# Changes to a minibinder against a Sediminispirochaeta TetR-family regulator

The target was a TetR-family transcriptional regulator from Sediminispirochaeta.

Target sequence: MRKSKRDYADVDNRSRIIDAATELFIKQGAQDTSLSDIARSLSISKGTLYYYYSSKADLLFDVSESYMTRISNRLLEWAKNLKKPMPADEVVGKVLKELFSAENRGKLHLYLIYESITNNEMLKKRLISAYDQWLVMIKEGLSVLMNDTEKVTEYAELLLIMITGGIVHSTLGFGPQRIDGIMSLIFSGNPA

Starting binder: MKKEKKERAKEAYKIYRAALKEAKELLKKAKDDDDDDDDDKRAKARVYLAVAFIISYKIMYLSL

This is the structural model for those sequences.
Amino acid sequence: MRKSKRDYADVDNRSRIIDAATELFIKQGAQDTSLSDIARSLSISKGTLYYYYSSKADLLFDVSESYMTRISNRLLEWAKNLKKPMPADEVVGKVLKELFSAENRGKLHLYLIYESITNNEMLKKRLISAYDQWLVMIKEGLSVLMNDTEKVTEYAELLLIMITGGIVHSTLGFGPQRIDGIMSLIFSGNPA
Amino acid sequence: MKKEKKERAKEAYKIYRAALKEAKELLKKAKDDDDDDDDDKRAKARVYLAVAFIISYKIMYLSL
């Protein structure tokens, strides 16, 4: 099946806008980058940019989602090629290292939290709702991993706190040095 | 939220559910079979759970 000329141009233009926004957000920060700056870097009009993204927040969401897509694709390929058994704590540790090594995504996530707390009550309500949904999914995964323990909710909330704290520390250049040991402690169920 | 973003979220959620299902099936087989490759099945299940976790984070962004 063949898409129309406009459909191909729209996908291509969105990808160009996401790439330019990503580069500028990394170079000068999301707070100091305007939609006009991005349009200028692509040599397109502000009106053309607004056709695709009517707010900086909408663009930030797509930039952040594109990072997560790349990370998930990398982990899917790793899963397909895995030949060796790996303990649960090492698997979770690898996921966290992937998240923390993408510190520019962390910066964008922290900017989103900052905006919601300081300037944008509608964004705050949307973020809380999204976090509630995310926590449900974390609990589902932990229930499978931990054989449905009574403390799944506590472990899920702990993991969410650790992700946020890890993003802050990693963005400061003070990322956790003992992630494997921390995960081993959390997932150790054997009281010797 | 755009209609296109909702469609991307639906697709991501399908992948999330499929990864969870695969992990559950591998863990069930590891328990039922009682053989030497049970550790391999458990390890593969954990990788599917790691994938599901990352996709859940992606879904969080798509929900905004």

All structures and binding outcomes here came from computed predictions, and none was measured.

## Phe53Ile

In the starting design, the first template, Phe53 of helix 2 packed against the target's Val95, Ile138, Leu159 and Ile163. Were Phe53Ile adopted, the target was predicted to be held more weakly. Ile53 made no stable contact, probably because its shorter, branched side chain could not reach as far into this hydrophobic pocket.

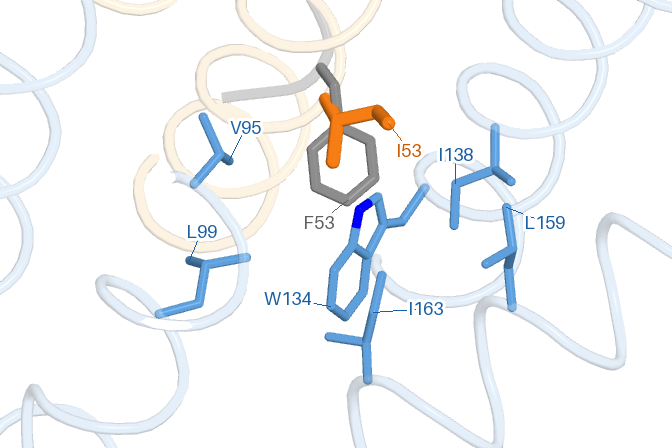
Phe53Ile (old side chain gray, new orange) among target residues (blue) including Val95, Ile138, Leu159 and Ile163. The close-ups each come from a single predicted structure, whose polar contacts are dashed; some don't hold up in repeat predictions, and the text doesn't count them.

## Lys5Glu

Lys5, in binder helix 1, only grazed the target's Phe61. Should the binder carry Lys5Glu, its affinity was expected to stay about level. Glu5 grazed the same ring, and contacts elsewhere came and went. The side chain seemed too loosely engaged for its charge to matter, and the template stayed.

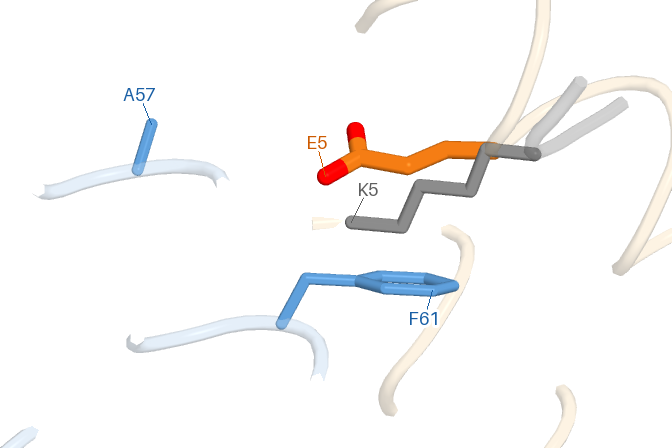
Lys5Glu with the target's Ala57 and Phe61.

## Leu62Glu

Leu62, near the end of binder helix 2, lay against the target's Glu65. With Leu62Glu, the modelled binder bound less avidly. The new carboxylate sat close to Glu65, which lost its salt bridge to binder Arg8. Repulsion between the two acids was the likely cause, and the change was dropped.

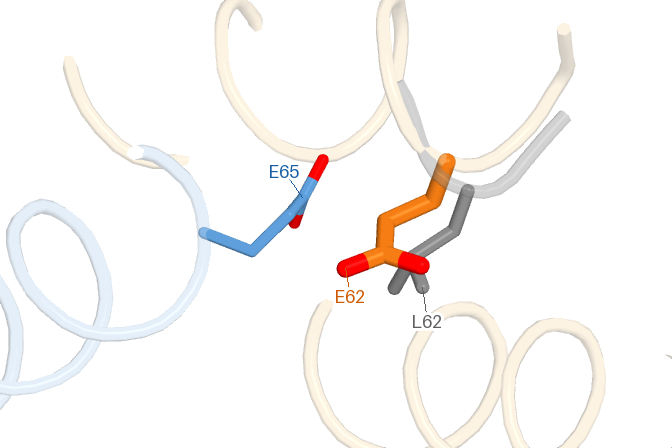
Leu62Glu beside the target's Glu65.

## Ala43Leu/Met60Tyr/Tyr61His

In binder helix 2, Ala43 touched the target's Pro85, and Met60 packed on Ala130, Tyr131 and Trp134. Binder Tyr61 rested on the target's Ser64 and His109, hydrogen-bonding to the latter. Adopting these changes was predicted to loosen the hold on the target.

Leu43 additionally reached the target's Leu82 and Lys84, and Tyr60 reached Leu127. His61 hydrogen-bonded to Ser64 but left His109. That loss may have outweighed the extra packing, though no change was tested alone. The template stayed.

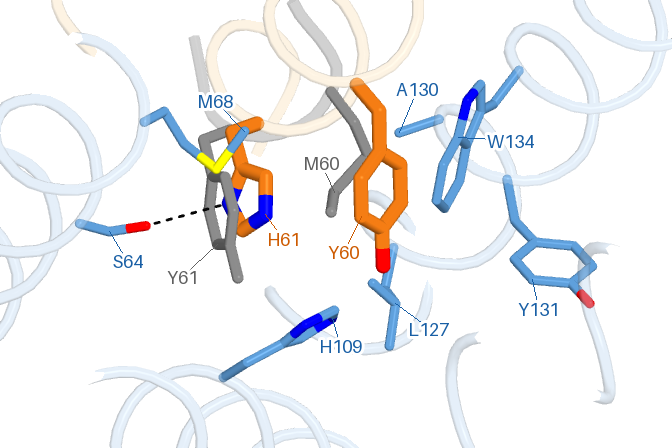
Tyr61His and Met60Tyr with target residues including Ser64, His109, Leu127 and Trp134.

## Lys5Met/Leu49Met/Ser56Trp

Binder Lys5 brushed the target's Phe61. In helix 2, Leu49 packed on the target's Val144 and Leu145, while Ser56 hydrogen-bonded to Trp134 and touched Met137. For a binder carrying these changes, computed affinity fell steeply. The mutant could not be placed reliably on the target and was discarded. A bulky indole in place of a small serine plausibly crowded the interface, but the methionines could have contributed.

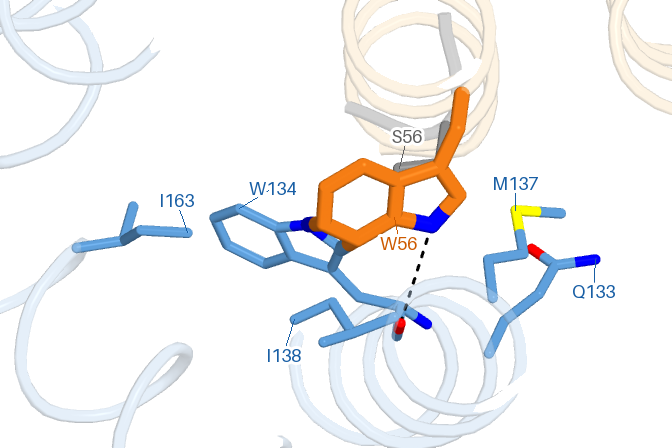
Ser56Trp with target residues including Gln133, Trp134 and Met137.

## Ser56Thr/Met60Gln

Binder Ser56 and Met60, a helical turn apart, both met the target's Trp134, by a hydrogen bond and by packing respectively. With this pair of changes, the binder was expected to bind far less avidly. No trustworthy binding arrangement emerged, and the template stayed. Threonine's extra methyl may have fitted poorly, or glutamine's polar amide may have been unsuited to the largely nonpolar site that held methionine.

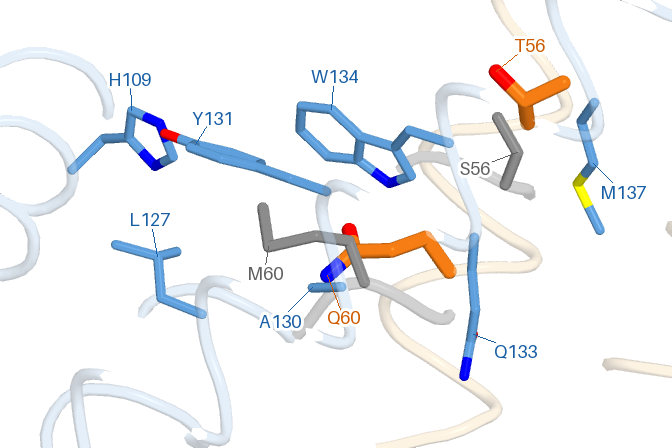
Met60Gln and Ser56Thr with target residues including Ala130, Tyr131, Trp134 and Met137.

## Glu4Ser

Glu4, in the binder's N-terminal loop, formed a salt bridge with the target's Arg14. Were Glu4Ser adopted, the target was predicted to be held more tightly.

Ser4 made no lasting contact, but binder Lys2 now lay against the target's Arg14 and paired with Asp62, and binder Arg8 packed on Glu65. Removing the acid perhaps let this basic segment settle against the target's acidic residues. The mutant became the template.

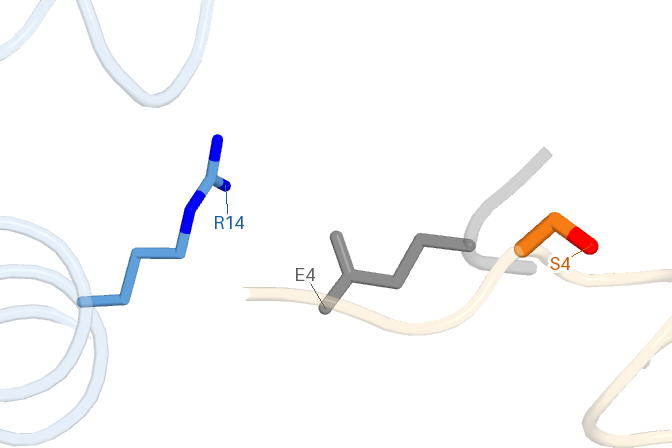
Glu4Ser near the target's Arg14.

## Lys5Arg/Tyr57Phe

In this template, Lys5 packed on the target's Phe61. Tyr57, in helix 2, sat among the target's Met68, Leu99, Arg105, His109 and Trp134, hydrogen-bonding to Arg105 and His109. Should the binder carry both changes, its affinity was expected to rise.

Arg5 kept the packing, formed salt bridges with the target's Asp58 and Asp62 and hydrogen-bonded to the Asp58 backbone, despite lying near the like-charged Arg126. Phe57 gave up the hydrogen bonds and Arg105 but kept its other neighbours, while binder Lys2 let go of Asp62. The guanidinium's reach across the aspartates offered a plausible explanation, although the changes were not separated. Both entered the template.

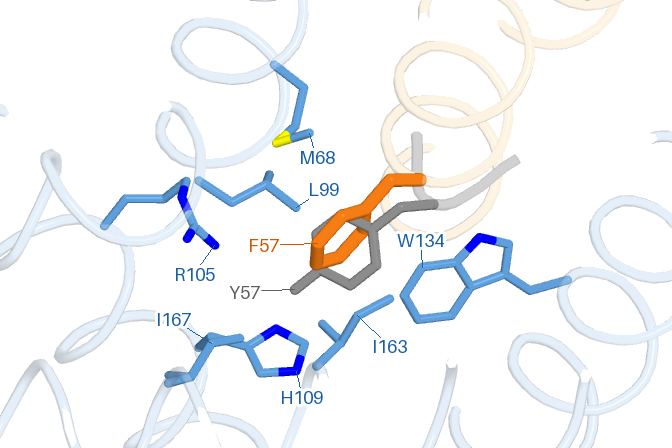
Tyr57Phe with target residues including Met68, Leu99, Arg105, His109 and Trp134.

## Arg5Glu/Arg8Trp/Arg17His

These helix 1 arginines all formed salt bridges with the target: Arg5 with Asp58 and Asp62, Arg8 with Asp62 and Glu65, and Arg17 with Glu140. With the three changes, the modelled binder bound much less avidly. It had no dependable position on the target, and the template stayed. Glu5 alone had been tolerated in the starting design, so the combined loss of positive charge was a likelier cause than that acid by itself.

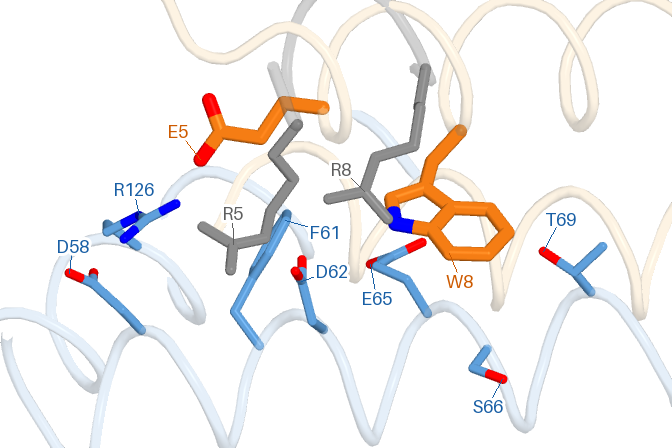
Arg5Glu and Arg8Trp with target residues including Asp58, Asp62 and Glu65.

## Lys2Glu/Leu49Lys

Lys2, in the N-terminal loop, no longer had a steady partner, whereas binder Leu49 packed on the target's Gly141, Val144 and Leu145. Adopting these changes was predicted to weaken the hold on the target greatly. The complex could not be modelled with confidence, and the mutant was set aside. Burying lysine's charge against a nonpolar patch seemed the likelier problem, though Glu2 could not be excluded.

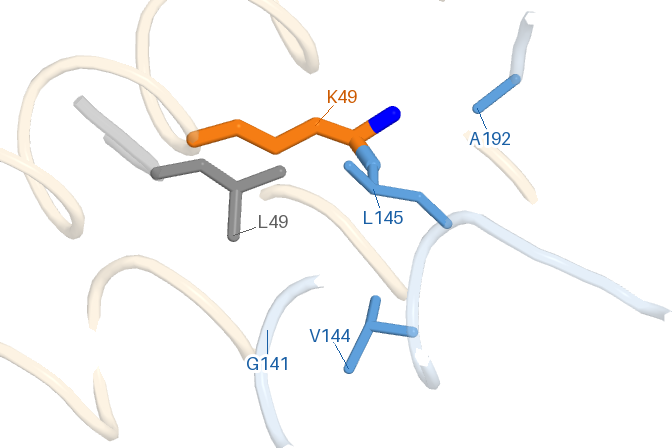
Leu49Lys with target residues including Gly141, Val144 and Leu145.

## Lys58Asp

Lys58, in binder helix 2, packed along the target's Glu65, Met68 and Thr69, with a salt bridge to Glu65 and a hydrogen bond to Thr69. For a binder carrying Lys58Asp, computed affinity dropped sharply.

Asp58 still touched Met68 and paired with the target's Arg105, but lost Glu65 and Thr69. Helix 1 contacts also rearranged, with binder Arg8 leaving the target's Asp62. A short acid apparently could not replace lysine's reach and charge, even with a new salt bridge. Lys58 was retained.

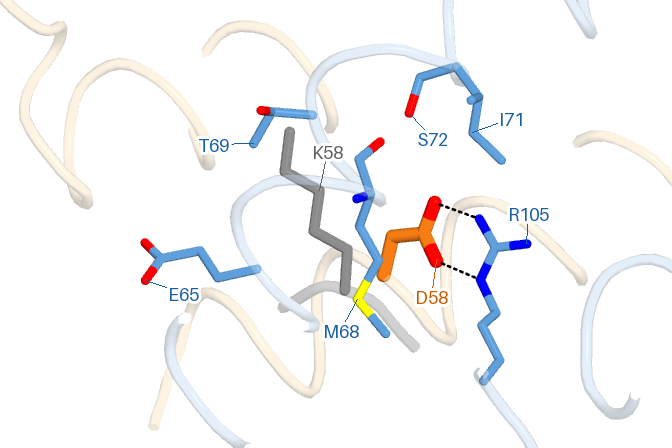
Lys58Asp with target residues including Glu65, Met68, Thr69 and Arg105.

## Arg17Trp/Arg46Asp/Tyr61Phe

Binder Arg17 paired with the target's Glu140. Arg46, in helix 2, hydrogen-bonded to the backbone of the target's Met86 and packed on Ala88 and Val91. Tyr61 touched the target's Ser64, Glu65, Met68 and His109, hydrogen-bonding to His109. With these changes, the binder was expected to bind far less avidly.

Trp17 found no stable partner, and Asp46 kept the backbone bond and Val91 but lost Ala88. Phe61 of the binder packed on the target's Phe61, Ser64, Leu108 and His109 without a hydrogen bond. The lost polar interactions probably added up, though their shares were unknown. The template stayed.

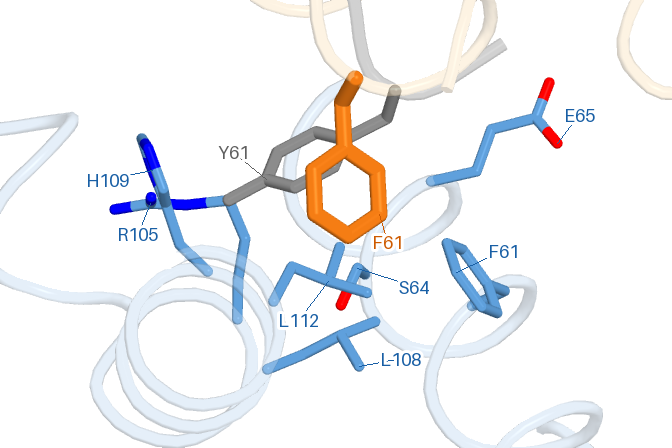
Tyr61Phe with target residues including Phe61, Ser64, Leu108 and His109.

## Asp38Ser/Val47Ala/Leu64Ala

In binder helix 2, Asp38 had no steady contact, and Val47 packed on the target's Trp78, Ala79 and Val91. The C-terminal Leu64 touched the target's Phe61, Arg126, Leu127 and Ala130, its backbone hydrogen-bonding to Arg126. Were these changes adopted, the target was predicted to be held more tightly.

Ser38 remained unengaged, Ala47 kept Trp78 and Ala79, and Ala64 kept Phe61 and the backbone bond. Elsewhere, binder Lys44 bonded to the backbone of the target's Lys80, Ala50 reached Val95, and Tyr61 reached Phe61. Smaller side chains may have let the helix seat more closely, but no single change could be credited. This mutant became the template.

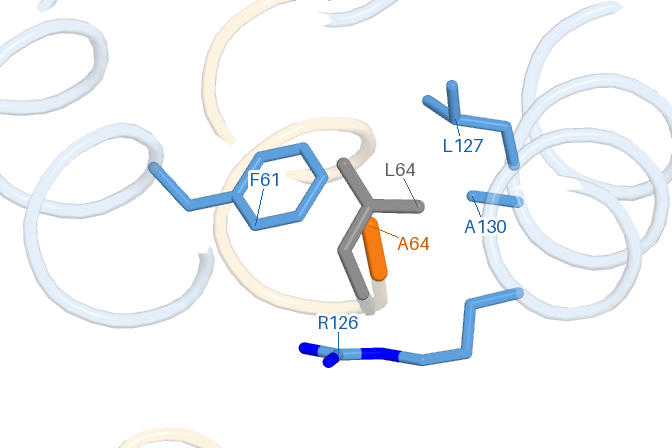
Leu64Ala with the target's Phe61, Arg126, Leu127 and Ala130.

## Phe57Leu/Tyr61Ser/Ala64Val

Binder Phe57 packed on the target's Met68, Leu99, His109 and Trp134. Tyr61 lay across the target's Phe61, Ser64, Glu65 and Met68 and hydrogen-bonded to Arg105 and His109, while Ala64 met Phe61 and Arg126. Should the binder carry these changes, its affinity was expected to fall a long way.

The binder shifted on the target. Leu57 kept only Trp134 and Ser61 only Met68, although Val64 added Leu127 and Ala130. Removing both aromatic rings probably left this end of the helix poorly anchored, and the changes were dropped.

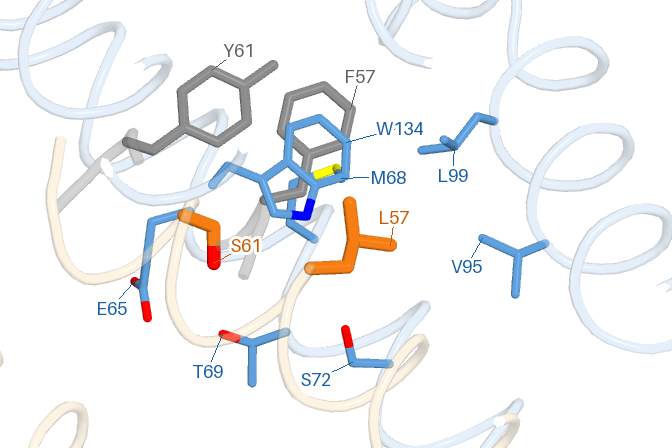
Phe57Leu and Tyr61Ser with target residues including Met68, Leu99 and Trp134.

## Asp40Leu/Phe57Tyr

Asp40, early in binder helix 2, touched the target's loop at Lys83, Lys84 and Pro85. Phe57 sat against the target's Met68, Leu99, His109 and Trp134. With this pair of changes, the modelled binder bound about as before.

Leu40 exchanged Pro85 for Leu82, and Tyr57 regained its hydrogen bond to Arg105 and also touched Ile163. Either ring seemed acceptable at position 57, though the two changes might have offset each other. The template stayed.

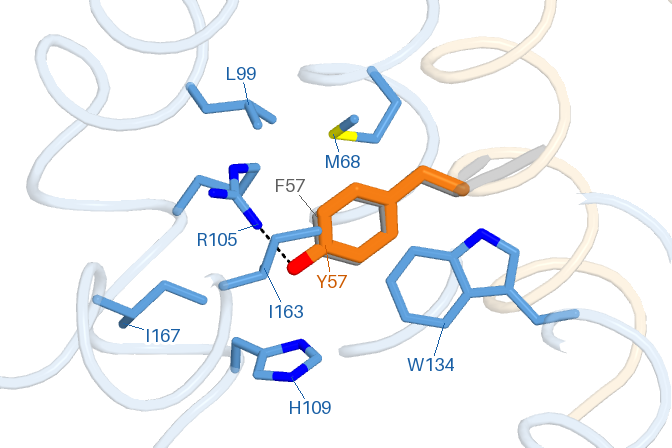
Phe57Tyr with target residues including Arg105, His109, Trp134 and Ile163.

## The final template

The best design carried Glu4Ser/Lys5Arg/Asp38Ser/Val47Ala/Tyr57Phe/Leu64Ala. It was predicted to bind far better than the start, with a confidently modelled interface.

Final binder: MKKSRKERAKEAYKIYRAALKEAKELLKKAKDDDDDDSDDKRAKARAYLAVAFIISFKIMYLSA

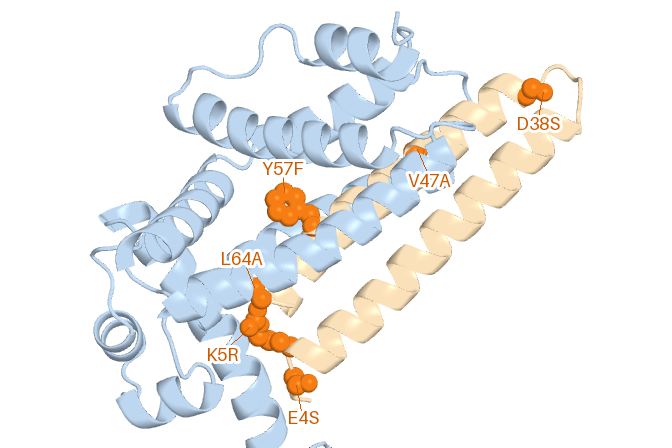
The final complex, with the target pale blue, the binder pale orange and side chains that differ from the start as orange spheres.

## What this target wants from a binder

The predictions favored a helix 2 that filled the target's hydrophobic groove. Single changes supported a large ring at binder position 53, facing the target's Val95, Ile138, Leu159 and Ile163, and a long, positive side chain at 58, facing Glu65 and Thr69. Combined changes suggested keeping Leu49 nonpolar, Ser56 small, position 57 aromatic, Met60 against the target's Trp134, and Tyr61 able to hydrogen-bond to His109. Alanine sufficed at 47 and 64.

Along helix 1, the predictions favored arginines at 5, 8 and 17, opposite the target's Asp58, Asp62 and Glu140, with serine over glutamate at position 4 just before it. They disfavored acids at 58 and 62, beside the target's Glu65, as well as mutants that stripped several arginines or both rings at 57 and 61.